Side-chain variants of a nanobody directed at a Marinobacter conjugal transfer protein

The target is a conjugal transfer protein from Marinobacter: MCLISQEVVEDLILDRTQLISGCVVLSTDFADIAEDRLIRSALESLAKNEKLAQIGEVVFAKVRLNRITGDVMLDSDGGFDCVAKEALTRLGITWESSSAENAYRRGEKHVPARCVVRVLKGDPPSLSFKGHRLLYENWL

The starting nanobody, numbered sequentially along its chain, is: QLQLVESGGGLVQAGGSLRLSCTASGSSGLMGWFRQGPGKEREFVAYITKVLLRTYYADSVKGRFTISRDNAKNTLYLQMNSLKSEDTAVYYCAAFLRFTPDSIVWGKGTRVTVSS

The predicted pose of the binder on its target:
Amino acid sequence: MCLISQEVVEDLILDRTQLISGCVVLSTDFADIAEDRLIRSALESLAKNEKLAQIGEVVFAKVRLNRITGDVMLDSDGGFDCVAKEALTRLGITWESSSAENAYRRGEKHVPARCVVRVLKGDPPSLSFKGHRLLYENWL
Amino acid sequence: QLQLVESGGGLVQAGGSLRLSCTASGSSGLMGWFRQGPGKEREFVAYITKVLLRTYYADSVKGRFTISRDNAKNTLYLQMNSLKSEDTAVYYCAAFLRFTPDSIVWGKGTRVTVSS
Repeated sequence: MCLISQEVVEDLILDRTQLISGCVVLSTDFADIAEDRLIRSALESLAKNEKLAQIGEVVFAKVRLNRITGDVMLDSDGGFDCVAKEALTRLGITWESSSAENAYRRGEKHVPARCVVRVLKGDPPSLSFKGHRLLYENWL
Repeated sequence: QLQLVESGGGLVQAGGSLRLSCTASGSSGLMGWFRQGPGKEREFVAYITKVLLRTYYADSVKGRFTISRDNAKNTLYLQMNSLKSEDTAVYYCAAFLRFTPDSIVWGKGTRVTVSS
């Protein structure tokens, strides 16, 4: 009798997330556990139950509770900006800081908007969480 | 190769307790216990995950059996309390390397007999 069910896969995913560095969780982190279809279904279920966050079609993230509000938030001190950038790196997308952020680093005084990046290589995904969205600069 | 060796089986009176052990030659993320009673199919008893130690029990044993593991010793345990004659079975340790049919590693089993 084979004990392969979505509940078991969900438990294994949660267990494995304790070993993953960073906040981003991808289905490929669990390829040794089950078929991709079952992994994706389990990840979506965990996100629906607020055990993970789904921030893109195939991109998930670790969560924690906000100590003041009790709301679910991303398990990253840098918030969505940091997690979204981590996701791009994990997906093999070459990106860099926005033009405004680079100007600020060169000593210009204008503080840049967060959650904006430039994509240099790759097909960037749509990433969002609770009203925050990653924006991509439009370059030629 | 991962190897599993169970121990701790024996004869016990109804209402008694017994603790099974399973020593593994290596680490596995998911481990569990199964059992096979006389003339019955092998059935699930309990599992436990490696890091968070999340557990799940078959309804027939919930509240009476406790699964645990010692990761430093690669050892899995099953504490069986309030034993019933229906618990009479060969108990098998299992380790799940991957979730394909040929990826489950089984021990040889240890016999538990509960006398009335």

All structures and binding outcomes described here come from prediction, and none has been measured.

Round 1 alters the binder by Val51→Thr. Val51 rests against target Asp15, Gln18 and Leu19, and its backbone hydrogen-bonds to Asp15. The predicted grip is loosened. Thr51 keeps the backbone bond and the Gln18 contact and adds a hydrogen bond to Asp15, but loses Leu19. Nonpolar packing on this helical patch seems to be worth more than the extra bond.

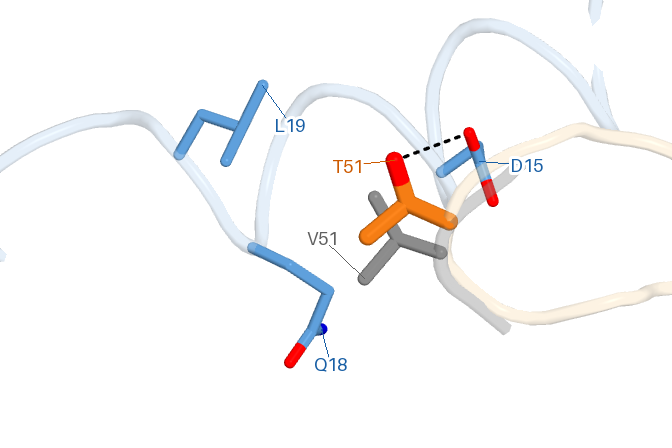
Val51→Thr with target Asp15, Gln18 and Leu19, showing the old side chain in gray, the new one in orange and target residues in blue. Here and below, any dashes link polar atoms that lie close in one sampled model; some don't hold up in repeat predictions, and the text doesn't count them.

Round 2 pairs Leu30→Tyr with Val51→Ala, replacing side chains that meet target Leu12 and the Leu19 patch, respectively. Predicted affinity is severely compromised, and no reliable bound arrangement emerges. Tyrosine may be too bulky beside Leu12 and alanine too short to reach Leu19, but their effects cannot be separated.

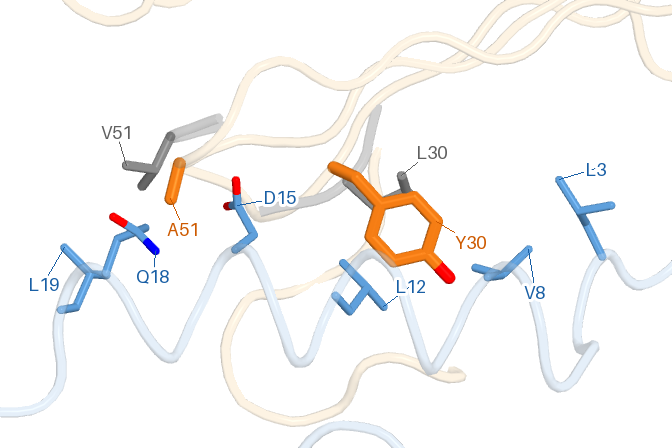
Leu30→Tyr and Val51→Ala laid onto the parent pose, with target residues including Leu12, Asp15, Gln18 and Leu19.

Round 3 tests Val51→Tyr, again facing target Asp15, Gln18 and Leu19. Computed affinity is about level, and the parent sequence keeps valine. Tyrosine preserves the packing on all of these residues along with the backbone bond, suggesting that there is room for a large side chain if it offers a nonpolar face.

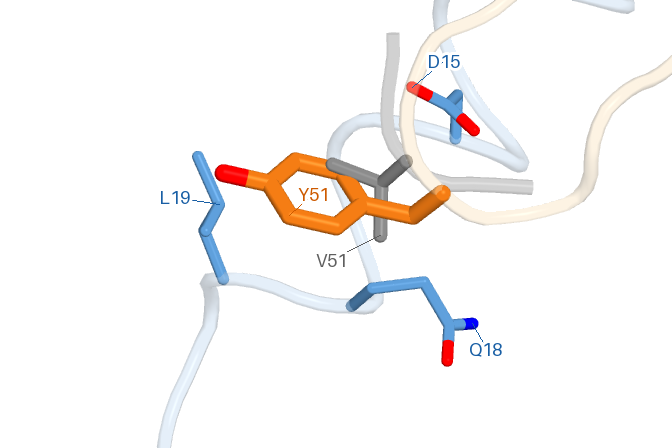
Val51→Tyr beside target Asp15, Gln18 and Leu19.

In round 4, Val51→Lys puts a charge where valine covers the same patch. This yields a binder expected to grip far less firmly than the parent sequence, and its placement on the target is uncertain. Although target Asp15 could offer a salt bridge, the cost of holding a charged group near Leu19 probably dominates.

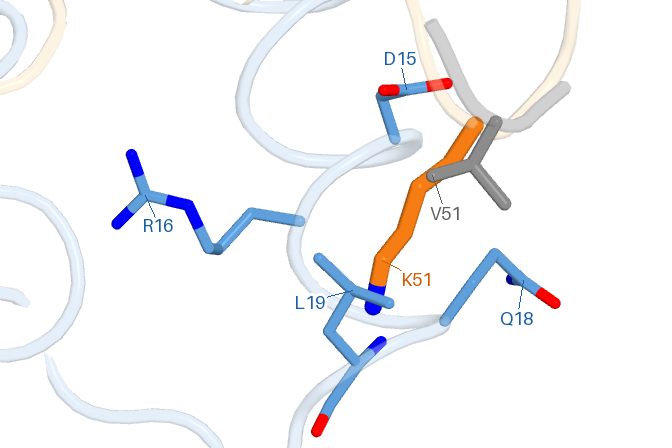
Val51→Lys laid onto the parent pose, with target Asp15, Arg16, Gln18 and Leu19.

Round 5 combines Tyr47→Thr and Arg98→Trp. Tyr47 contacts target Leu3, Val8 and Asp11 and hydrogen-bonds to Asp11, while Arg98 only grazes target Asp32 and Ile33. Modelled binding is about the same, and neither change is kept. Thr47 has no stable contact, but Trp98 lies against Asp32, and binder Tyr56 leaves target Glu7 to hydrogen-bond with Asp11. These gains may offset the missing ring.

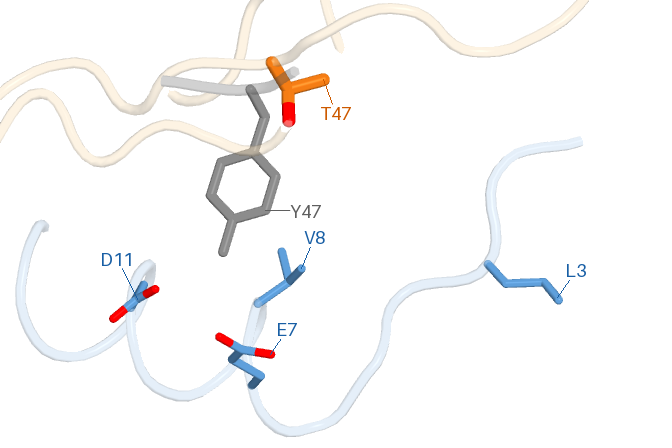
Tyr47→Thr with target Leu3, Glu7, Val8 and Asp11.

Round 6 introduces Phe99→Leu and Ser103→Gly. Phe99 sits among target Ile4, Val8, Leu12, Ile33 and Ala34, with a backbone-to-backbone hydrogen bond to Ile33, whereas Ser103 has no lasting contact. The pair renders the binder more potent in predicted binding, and both changes enter the parent sequence. Leu99 keeps the backbone bond and meets target Val8, Val9, Leu12 and Ile33. Gly103 remains unengaged, and binder Phe44 loses target Leu3. Leucine may fit better between the target's helix and loop, although glycine could also help by easing the binder's loop conformation.

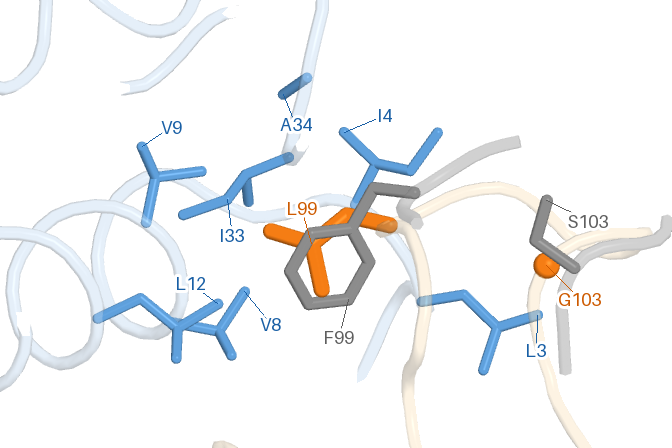
Phe99→Leu and Ser103→Gly with target residues including Ile4, Val8, Val9, Leu12 and Ile33.

In round 7, Thr49→Ser removes a methyl group from a residue that touches target Asp11 and Asp15 and hydrogen-bonds to the latter. The predicted grip is greatly loosened. Ser49 retains only the Asp11 contact and the binder shifts, breaking the hydrogen bonds from its Tyr47 to Asp11 and from its Leu52 backbone to Asp15, despite some new packing elsewhere. The branched side chain probably fills space that keeps the binder aligned on the helix.

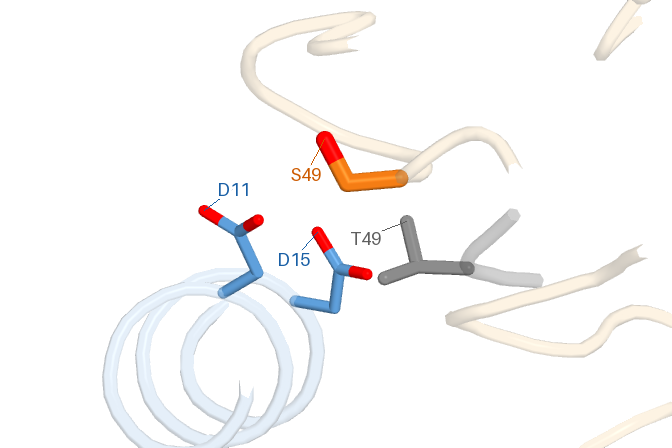
Thr49→Ser with target Asp11 and Asp15.

Round 8 makes Leu52→Ile and Arg54→Tyr. Leu52 lies against target Leu14, Asp15 and Gln18, with a backbone bond to Asp15, and Arg54 touches Leu14 and forms a salt bridge with target Asp11. Together the changes compromise computed affinity. The binder repositions, with Ile52 keeping Leu14 but bonding through its backbone to Asp11, and Tyr54 meeting target Glu7. Binder Leu30 and Phe34 lose target Leu12 and Leu3, respectively. Either the altered branching or the new ring could cause the displacement.

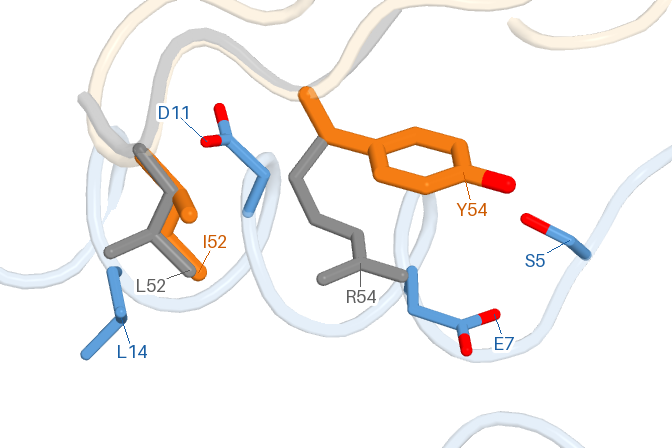
Leu52→Ile and Arg54→Tyr, with the parent binder laid onto the new pose beside target Ser5, Glu7, Asp11 and Leu14.

Round 9 removes two hydroxyl groups through Tyr47→Phe and Thr49→Ile. In the parent sequence, Tyr47 touches target Met1, Val8 and Asp11 and hydrogen-bonds to Asp11, while Thr49 bonds to target Asp15. Predicted affinity is essentially flat, and the pair is not adopted. Phe47 meets target Ile4, and Ile49 covers Asp11, Leu12 and Asp15. Binder Arg54 gains a salt bridge to target Glu7 and binder Tyr56 a hydrogen bond to Asp11, while the binder's Lys50 backbone releases Asp15. The new interactions appear to balance the lost ones.

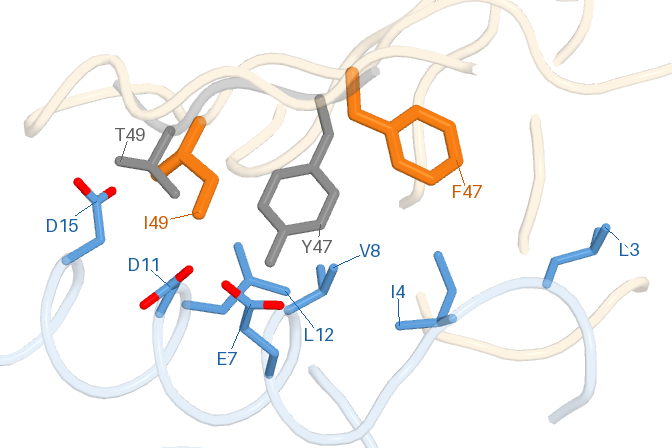
Tyr47→Phe and Thr49→Ile with target residues including Ile4, Val8, Asp11, Leu12 and Asp15.

Round 10 joins Thr49→Arg, facing target Asp11 and Asp15, with Phe96→Leu, where the ring only brushes target Leu3. The resulting binder is predicted to hold far less firmly, and no dependable complex is obtained. Arginine complements the aspartates in charge but is plausibly too long for the space threonine occupies. A cost from Leu96 cannot be excluded.

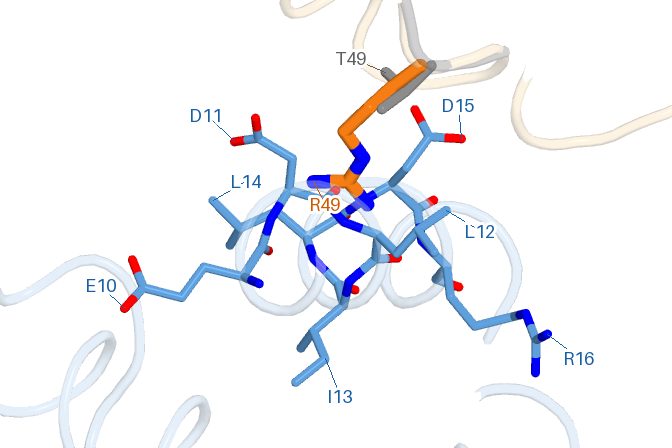
Thr49→Arg laid onto the parent pose, with target residues Glu10 through Arg16.

Round 11 combines Tyr47→Thr and Thr49→Ile, again replacing hydrogen-bond partners of target Asp11 and Asp15. Modelled binding is weaker. Ile49 packs as in round 9, but Thr47 scarcely reaches target Leu3, and binder Leu30 loses target Leu12. The variants of rounds 9 and 11 differ only at position 47, so an aromatic ring there seems useful alongside Ile49. In round 5, Thr49 or Trp98 may have cushioned its loss.

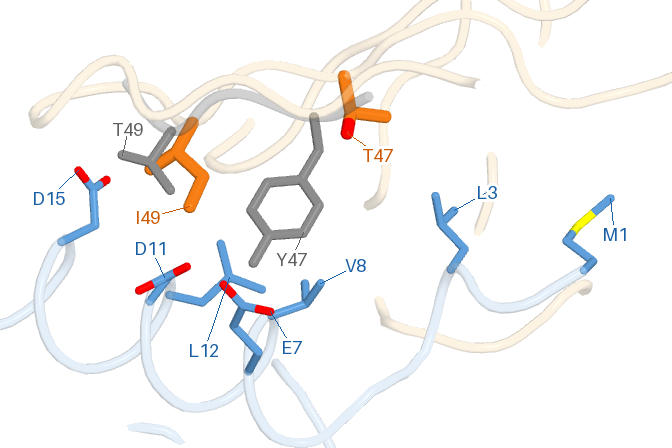
Tyr47→Thr and Thr49→Ile with target residues including Met1, Leu3, Val8, Asp11, Leu12 and Asp15.

In round 12, Ile104→Val shortens a side chain that touches target Leu3. The change leaves predicted binding potency about where it was and is not retained. Val104 makes no persistent contact, and binder Leu99 loses target Val8, which suggests that both contacts are dispensable.

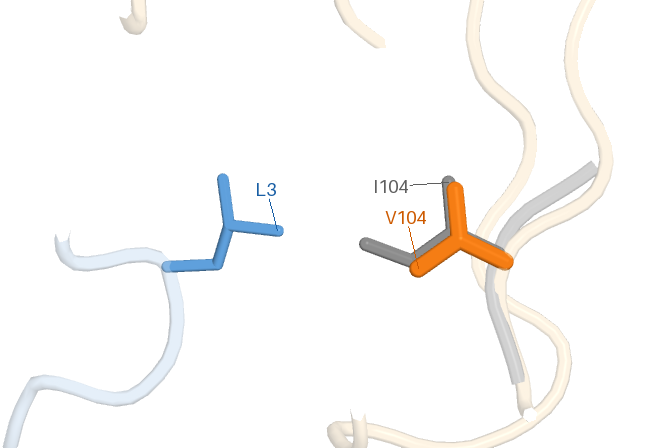
Ile104→Val with target Leu3.

Round 13 alters the binder by Pro101→Ile, at a position with no consistent target contact. The expected grip stays much as it was, and proline remains. Isoleucine does not engage the target either, so its nonpolar surface presumably goes unused.

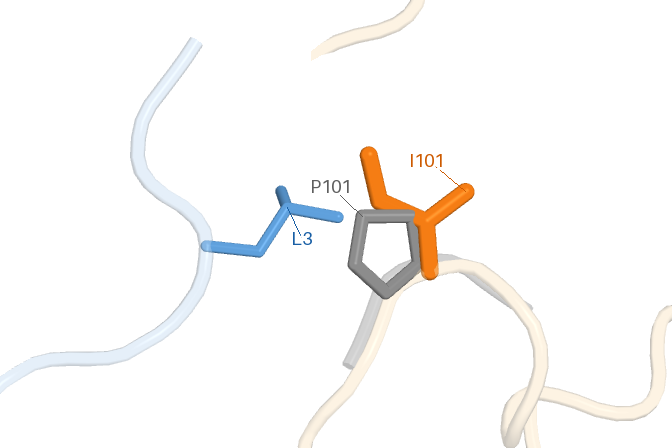
Pro101→Ile with target Leu3.

Round 14 applies Leu30→Arg to the residue resting on target Leu12. Predicted affinity is badly compromised, and the binder cannot be placed with confidence. A long, charged side chain is probably a poor substitute in a leucine-to-leucine contact. Because this change is made alone, it shows a sensitivity at position 30 that round 2 could only suggest.

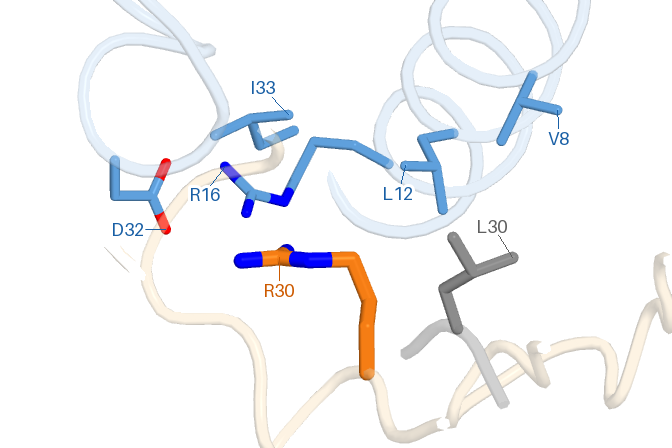
Leu30→Arg laid onto the parent pose, with target Val8, Leu12, Arg16, Asp32 and Ile33.

Round 15 tests Arg54→Leu, where arginine lies along target Asp11 and Leu14 and forms a salt bridge with Asp11. Computed affinity rises, and the change joins the parent sequence. Leu54 simply rests on Asp11, and binder Leu99 loses target Val8, so the contacts do not explain the gain. An exposed salt bridge may repay little of the cost of ordering and desolvating arginine, while leucine is more compact than the tyrosine of round 8.

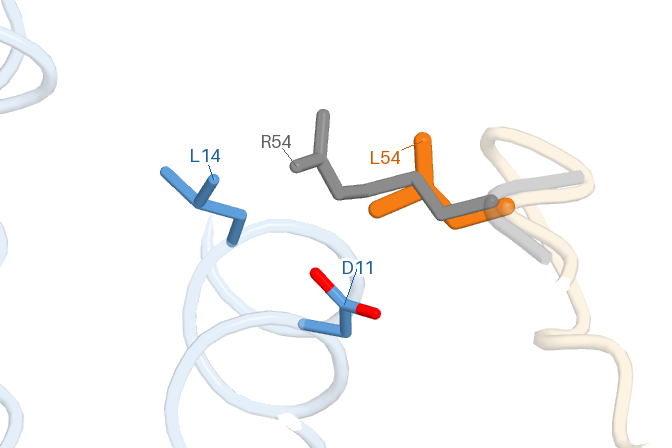
Arg54→Leu with target Asp11 and Leu14.

In round 16, Thr100→Ser trims a residue in marginal contact with target Ile4. This yields a binder predicted to grip about as firmly as the parent sequence, which keeps threonine. Ser100 touches Ile4 just as lightly, so the methyl group appears to matter little here, unlike that of binder Thr49.

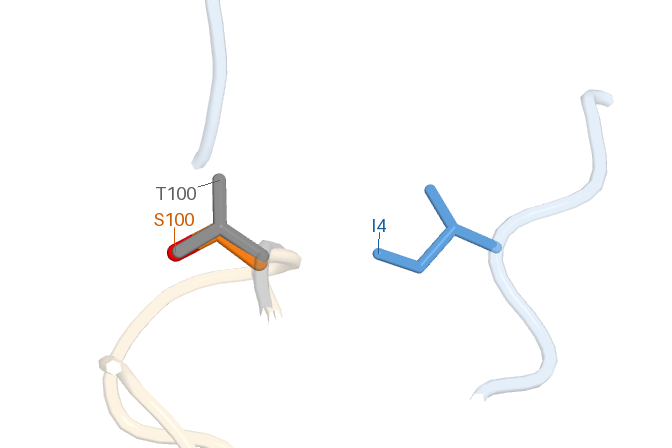
Thr100→Ser with target Ile4.

The best design of the series carries Phe99→Leu, Ser103→Gly and Arg54→Leu. Its predicted binding is far better than that of the starting nanobody, and its interface is modelled with moderate confidence. Its sequence is: QLQLVESGGGLVQAGGSLRLSCTASGSSGLMGWFRQGPGKEREFVAYITKVLLLTYYADSVKGRFTISRDNAKNTLYLQMNSLKSEDTAVYYCAAFLRLTPDGIVWGKGTRVTVSS

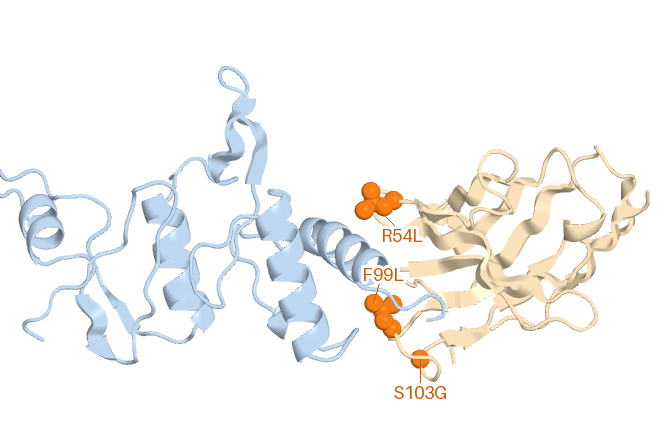
The whole final complex, with the target in pale blue, the binder in pale orange and the side chains that differ from the start as orange spheres.

Overall, the predictions favor a binder that meets the target's helical Asp11 and Asp15 with neutral hydrogen-bonding groups and covers the neighboring leucines with nonpolar side chains. Asp15 is held by binder Thr49 and the backbone of residues 50 to 52, and Asp11 by binder Tyr47. Position 49 does best with a compact, branched residue, either threonine or, alongside Phe47, isoleucine. An aromatic ring is the safer choice at 47. Position 51 needs enough nonpolar surface to reach target Leu19, which valine and tyrosine both supply.

Leucine is the favored residue at binder position 30 against target Leu12, at 52 against Leu14 and Gln18, at 54 against Asp11, and at 99 against Val9 and Leu12, although 52 and 99 are varied only in paired changes. Binder positions 100, 101 and 104 tolerate the substitutions tried. The predictions argue against serine at 49, threonine at 51, and long, positively charged side chains at 30, 51 and probably 49, even though the target surface nearby is acidic.